# Mutating a helical minibinder against an AraC family regulator

The surface this binder covers runs along the target's N-terminal helix and onto a neighbouring helix and loop, where hydrophobic side chains sit among polar and charged ones. The target is an AraC family transcriptional regulator from Enterobacterales, possibly just one domain of it. The 76-residue minibinder meets it with helices 1 and 2.

Target sequence: MKVSKMEQSRMFITSIIILLERYIKQPISIINLIDKTGYSRWYVQRRFCSLTGMSMKSYIRSRKMTEAAKVLLSTDRKVLDIAVEYGYPEQQSFCRVFKNHYGVSPTTFRKANTPRDELWMSAEKLLVKFKSSDKSIS

Starting binder: SSKTEEALIKLTEEATEKVLTTKLSDRDVLAVVLLILKADRLLEKAQDKNEGNSQEEIIDLAEEMTKVVKKIFGDQ

A model of the two together, with the target as the first chain:
């Protein structure tokens, strides 16, 4: 029996997402690690987008905004400290990206105390599309 | 020769499932994931245009995958 193209795509996407989640704050390190596999970074980025419908950069950004929202709601950490943790050296840049994602500033988001989890991105949400299906029903 | 490709595919599927279901150190996760990606790359090459050198690489990688999987997951 031969493995389908869907199963090979699942193995590729799962592996890339595992790397992205483990190294979300250090994307340069991820690209360097992928180079050791014999894949070019252009091929990996193109294939990721083709399979998922979003760029790796957009996925990373959405994941960072999701984790930042969780930290804003569960702690009283300063917005600047959160911004730096997620790779934004200036608070203004972080706040702009956060507002584009959630429609409000981080300070307003924390005050409202509304999770907006319909806007959260997770590895599970993306991987459900590639879930290995058991065809036992048919 | 297609038997060696099928063996690598099956090992790679097993490794993928184990990484998802086992709590591992970052070093061990990285080691297994890099092998999975190398296997995906090699199998893609074999599917496009098959040359004799690909078969030897497939066998070597299958052996390496088996050793790494046993080392990381086999001592329970």

All structures and binding outcomes here are computed, and none has been measured. Each mutant is built on the incumbent, the best design so far, and compared with it. Mutations always refer to the binder.

## V33M

V33M scores level with the starting design, which remains the incumbent. Valine 33, on helix 2, rests against target S15, I18 and L19, and methionine reaches the same residues. Helix 2 picks up contacts elsewhere while helix 1 loses some, so the flexible side chain seems to be accommodated without net benefit.

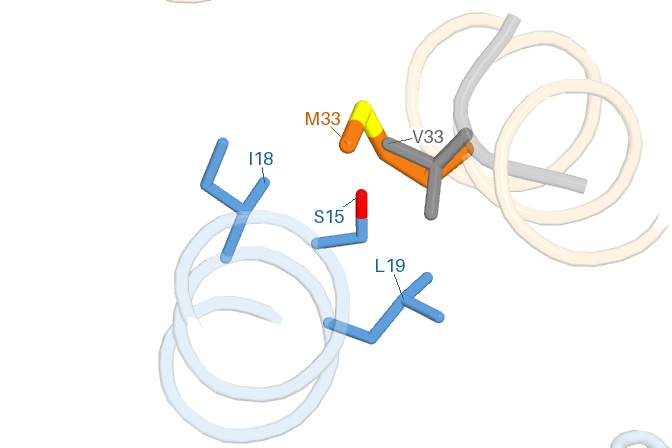
V33M beside target S15, I18 and L19, with the old side chain gray, the new one orange and target residues blue. The close-ups each come from a single predicted structure, whose polar contacts are dashed; the text counts only contacts that most of the models share.

## V29R and L30V

This pair scores far below the incumbent and is discarded. On helix 2, V29 lies against target R22 and L30 against target L33, but the mutant yields no reliable bound structure. An arginine next to R22 could be repelled, and valine may fall short of L33. Their effects cannot be separated.

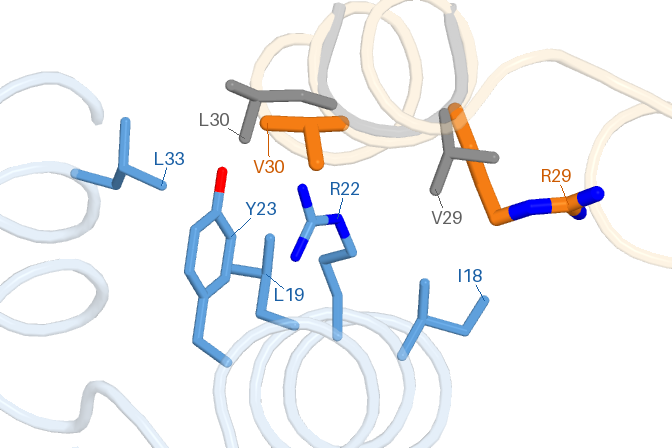
V29R and L30V with target I18, L19, R22, Y23 and L33.

## D40E

D40E scores about the same as the incumbent and is not kept. Aspartate 40, on helix 2, touches target F12, hydrogen-bonds to Y39 and forms a salt bridge with R47. The longer glutamate trades all of this for contact with target M11, suggesting that the salt bridge is dispensable.

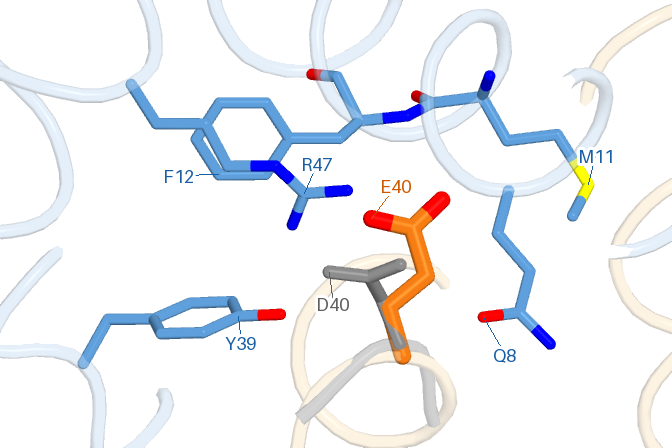
D40E among target Q8, M11, F12, Y39 and R47.

## S2V

With S2V the score is essentially unchanged, and serine stays. Neither side chain makes a lasting target contact from the start of helix 1, so the added hydrophobicity has no evident partner.

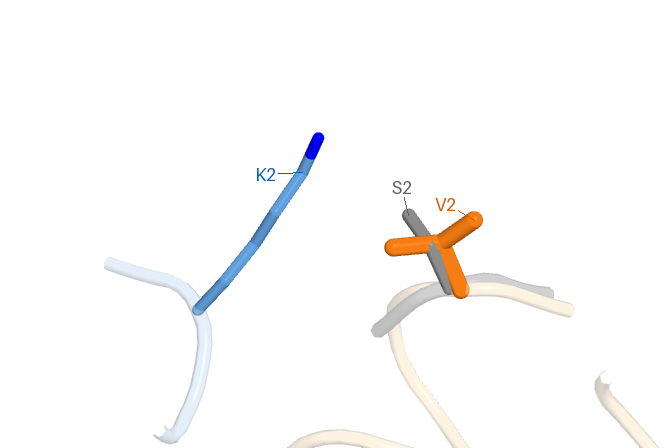
S2V near target K2.

## L30P

L30P scores below the incumbent and is dropped. Proline keeps leucine's contact with target L33 and adds Y23, while binder R41 loses a backbone hydrogen bond to target Y39. Proline lacks the amide hydrogen that helices use for hydrogen bonding, so strain in helix 2 may outweigh the added contact.

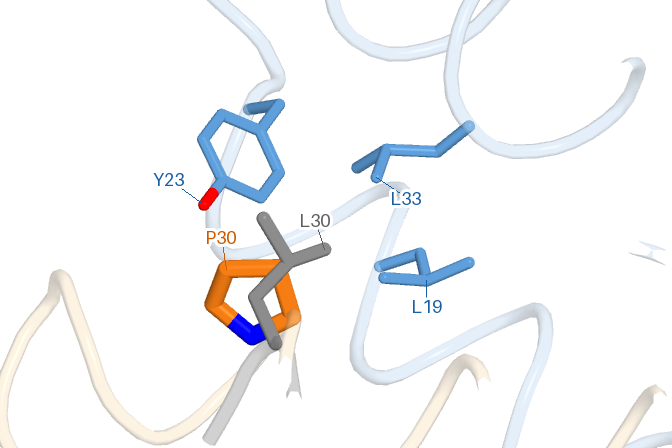
L30P with target L19, Y23 and L33.

## I36N

I36N scores above the incumbent and takes its place. The isoleucine on helix 2 only grazes target M11 and S15, whereas asparagine hydrogen-bonds to S15. Binder L37 also gains target F12, and D40 gains Q8 and M11, although E44 loses its bond to target Y43. A small polar group plausibly suits the serine hydroxyl better, and may let the helix settle differently.

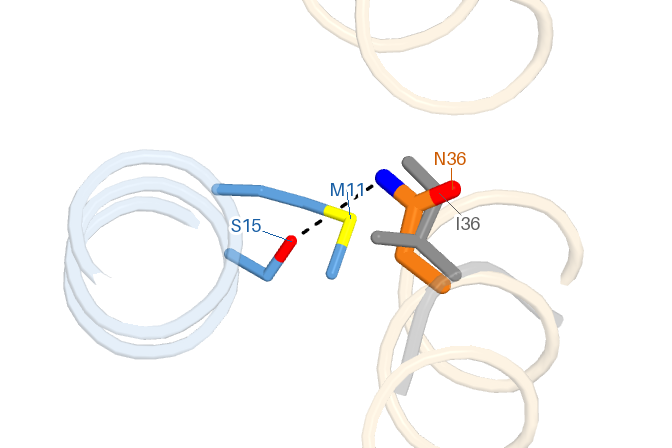
I36N facing target M11 and S15.

## L24Q

The L24Q mutant scores on a par with the incumbent, so leucine is retained. This loop residue hydrogen-bonds to target R22 through a backbone interaction, while glutamine merely brushes R22. The contact apparently contributes little.

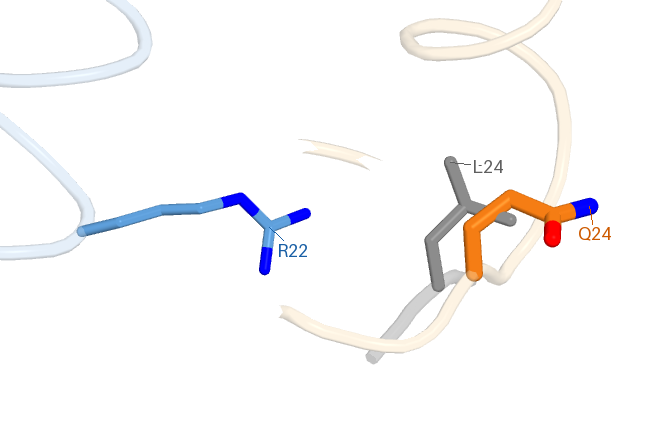
L24Q beside target R22.

## D40K

D40K scores far below the incumbent and is rejected. By now the aspartate hydrogen-bonds to target Q8 and Y39, lies against M11, F12 and Y39, and pairs with R47. With lysine, no dependable complex is predicted. Since glutamate gives up the salt bridge harmlessly, the likelier problem is a long, positive side chain near R47.

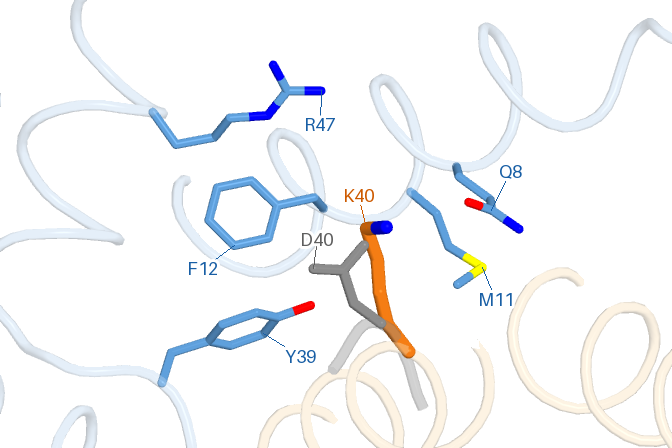
D40K among target Q8, M11, F12, Y39 and R47.

## V33F

V33F also scores far below the incumbent, and valine stays. Phenylalanine still touches target S15 and L19 but exchanges I18 for I16, and binder E44 loses a hydrogen bond to target Q8. These modest changes hardly explain such a drop. Perhaps a rigid ring fits poorly where methionine can bend.

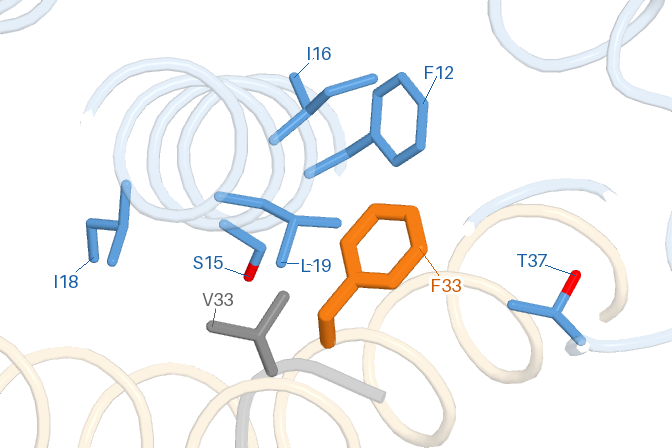
V33F with target F12, S15, I16, I18, L19 and T37.

## L34I and D40N

Together these helix 2 mutations score above the incumbent, and both are carried forward. Isoleucine keeps leucine's contact with target L33 and adds K36. Asparagine holds on to target M11 and the Y39 hydrogen bond, but loses the bond to Q8, the F12 contact and the R47 salt bridge.

Binder E44 now hydrogen-bonds to target Y39 and Y43 instead of Q8, and binder N36 loses its bond to target S15. Better packing or the rearranged polar network could be responsible, and neither mutation can be credited alone.

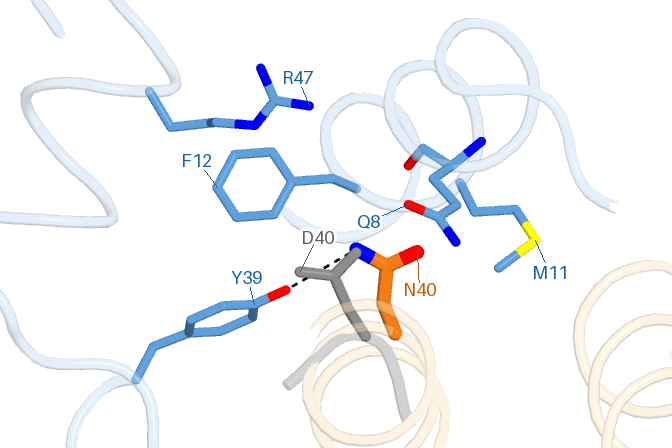
D40N among target Q8, M11, F12, Y39 and R47.

## D26W and V29W

The double tryptophan mutant scores far below the incumbent and is set aside. On helix 2, W26 replaces aspartate's salt bridge to target R22 with packing against R22 and I28. W29 extends valine's R22 contact to target I18 and L19, while binder V33 loses I18. The missing charge pair, crowding by the large rings, or both may be to blame.

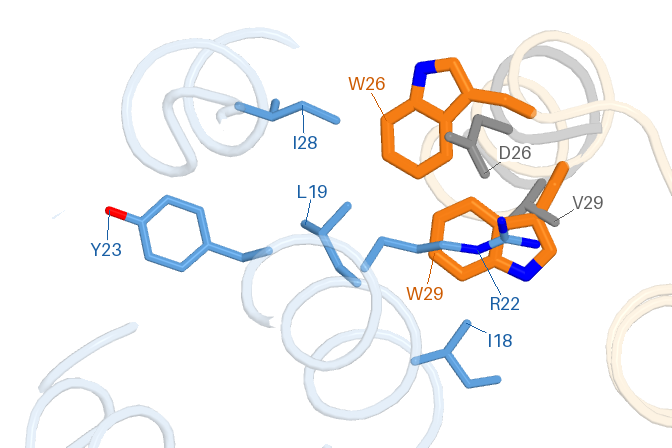
D26W and V29W with target I18, L19, R22, Y23 and I28.

## I9F

I9F scores above the incumbent and succeeds it. From helix 1, isoleucine reaches only target V3, but phenylalanine spans V3, E7 and M11. Binder E13 and T16 also meet M11, and binder N40 gains a hydrogen bond to the backbone of target Q8. This site seems to have room for a ring, which can cover the methionine's nonpolar surface.

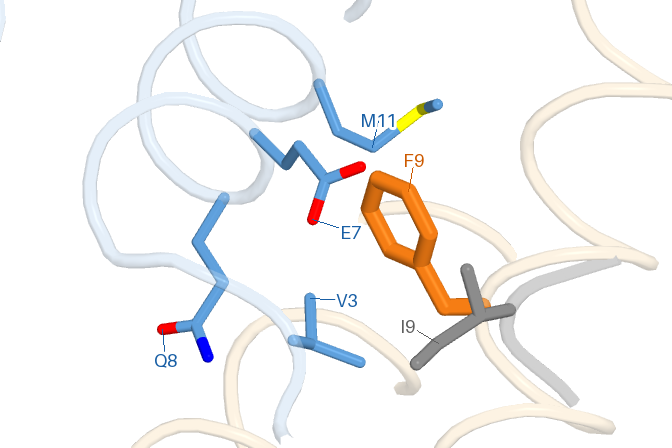
I9F against target V3, E7, Q8 and M11.

## E51D

E51D scores no differently to speak of, and is not adopted. It shortens a loop side chain while preserving its charge, and neither version has a steady partner on the target.

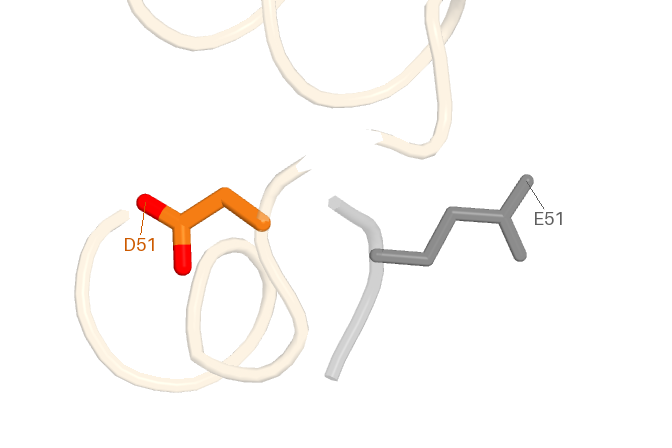
E51D, with the old binder laid onto the new pose and no target residue close enough to draw.

## K38R

K38R scores even with the incumbent, leaving lysine in place. Both long, positive side chains lean from helix 2 onto target T37, and arginine finds no new partner.

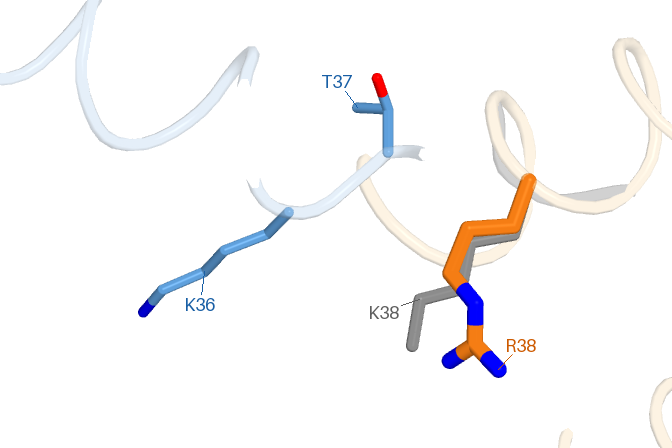
K38R beside target K36 and T37.

## M65L

The score for M65L roughly matches the incumbent's, so methionine remains. This conservative hydrophobic swap is on helix 3, and neither residue consistently touches the target.

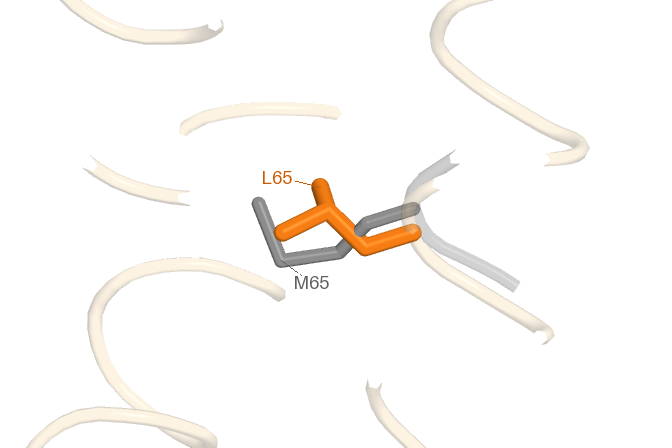
M65L, with no target residue close enough to draw.

## D26E and E44N

This combination scores below the incumbent and goes no further. E26 swaps aspartate's salt bridge to target R22 for packing and a hydrogen bond with Y23. Farther along helix 2, E44 has been bonding to target Y39 and Y43 and pairing with R47, but the shorter, neutral asparagine keeps only the Y39 hydrogen bond. Binder L37 also loses target Y39. Losing charge pairs at both sites is a plausible cause, though their shares are unknown.

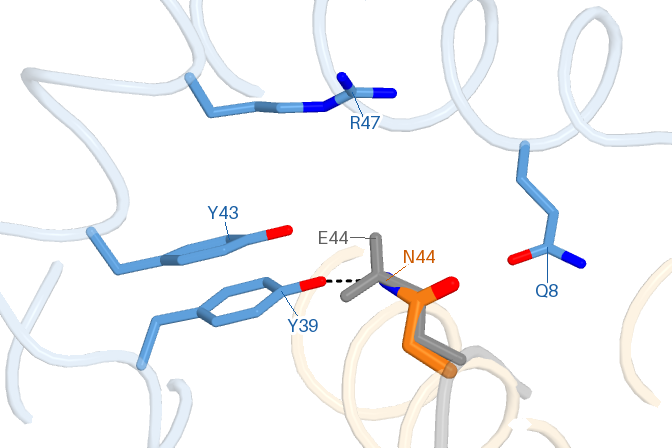
E44N with target Q8, Y39, Y43 and R47.

## L30T

L30T scores above the incumbent and becomes the new one. Leucine at this stage touches target Y23 and L33. Threonine preserves both contacts and adds a hydrogen bond to Y23, while binder T16 slips off target M11. Its methyl and hydroxyl groups appear to suit this partly polar site, and unlike proline it keeps the backbone amide hydrogen.

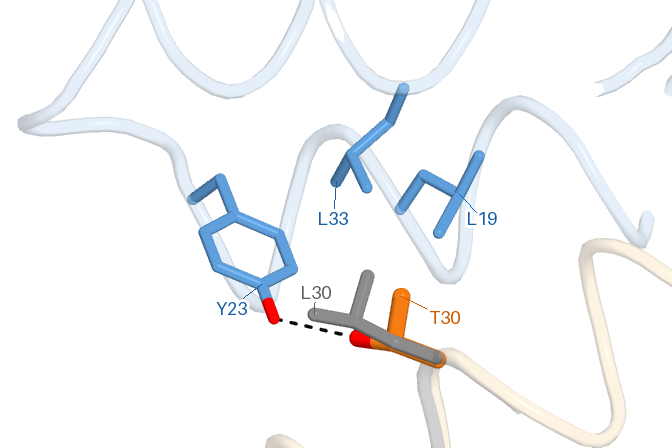
L30T with target L19, Y23 and L33.

## E6R and L20H

These helix 1 mutations score about level with the incumbent, and neither is kept. Glutamate 6 only touches target M1, whereas arginine also hydrogen-bonds to the backbone of M1 and K2, reaches V3 and pairs with E7. Histidine keeps leucine's contact with target I18, but binder V19 loses it. The changes may cancel, or bonds to a possibly mobile chain end may be worth little.

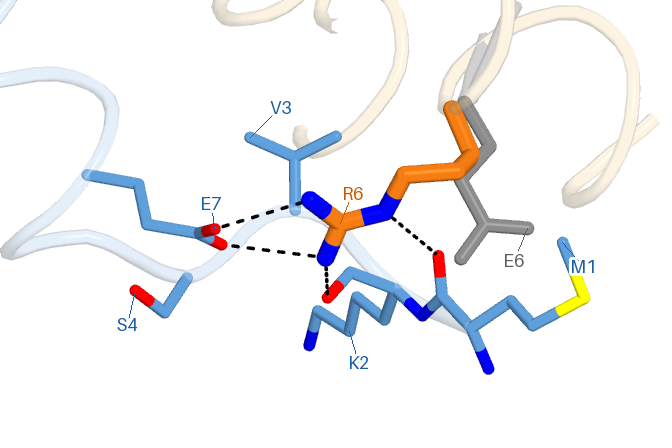
E6R with target M1, K2, V3, S4 and E7.

## L20M

L20M scores much like the incumbent, which stays. Leucine sits against target I18, while methionine only skims T14 and I18. This helix 1 position seems to tolerate a looser fit.

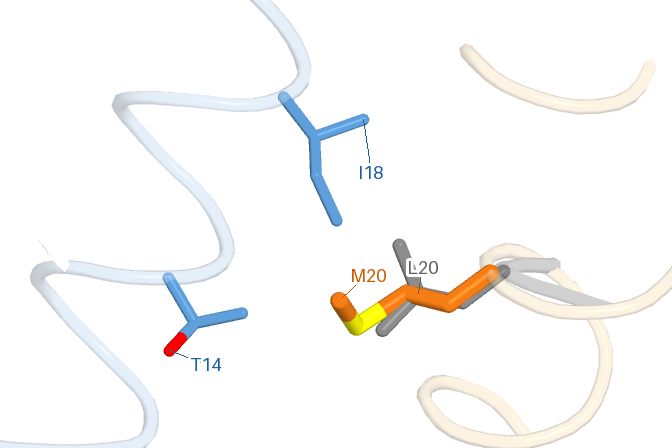
L20M near target T14 and I18.

## The final design and what the target favors

The best design carries I9F, L30T, L34I, I36N and D40N. It scores far above the starting binder, and its interface is predicted with confidence.

Final binder: SSKTEEALFKLTEEATEKVLTTKLSDRDVTAVVILNLKANRLLEKAQDKNEGNSQEEIIDLAEEMTKVVKKIFGDQ

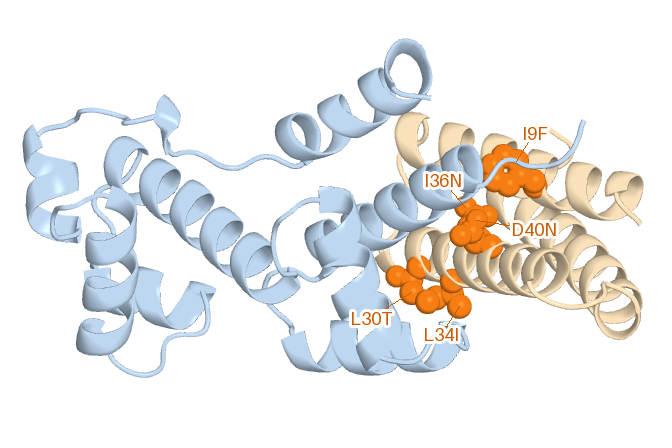
The final complex, with the target pale blue, the binder pale orange and side chains that differ from the start as orange spheres.

The predictions favor a hydrophobic centre on helix 2, with compact V33 against target S15, I18 and L19, and L37 against target F12, S15, I16, T37 and Y39, though L37 is never varied. On helix 1, they favor an aromatic ring at position 9 covering target V3, E7 and M11.

Around that centre, they favor small polar side chains: threonine at 30 for target Y23, and asparagine at 36, which ends up against target M11 without its S15 bond. Isoleucine at 34, on target L33 and K36, and asparagine at 40, on target Q8, M11 and Y39, are supported only as a pair. Binder D26, paired with target R22, and E44, bonded to target Y39 and Y43, look worth keeping, although the evidence comes from double mutants. The untested binder R41 also holds target G38 and Y39.

The predictions disfavor lysine at 40, phenylalanine at 33 and proline at 30, along with the combinations V29R/L30V, D26W/V29W and D26E/E44N. Added bulk is expected to help only where there is room for it, and additional contacts alone do not ensure better predicted binding.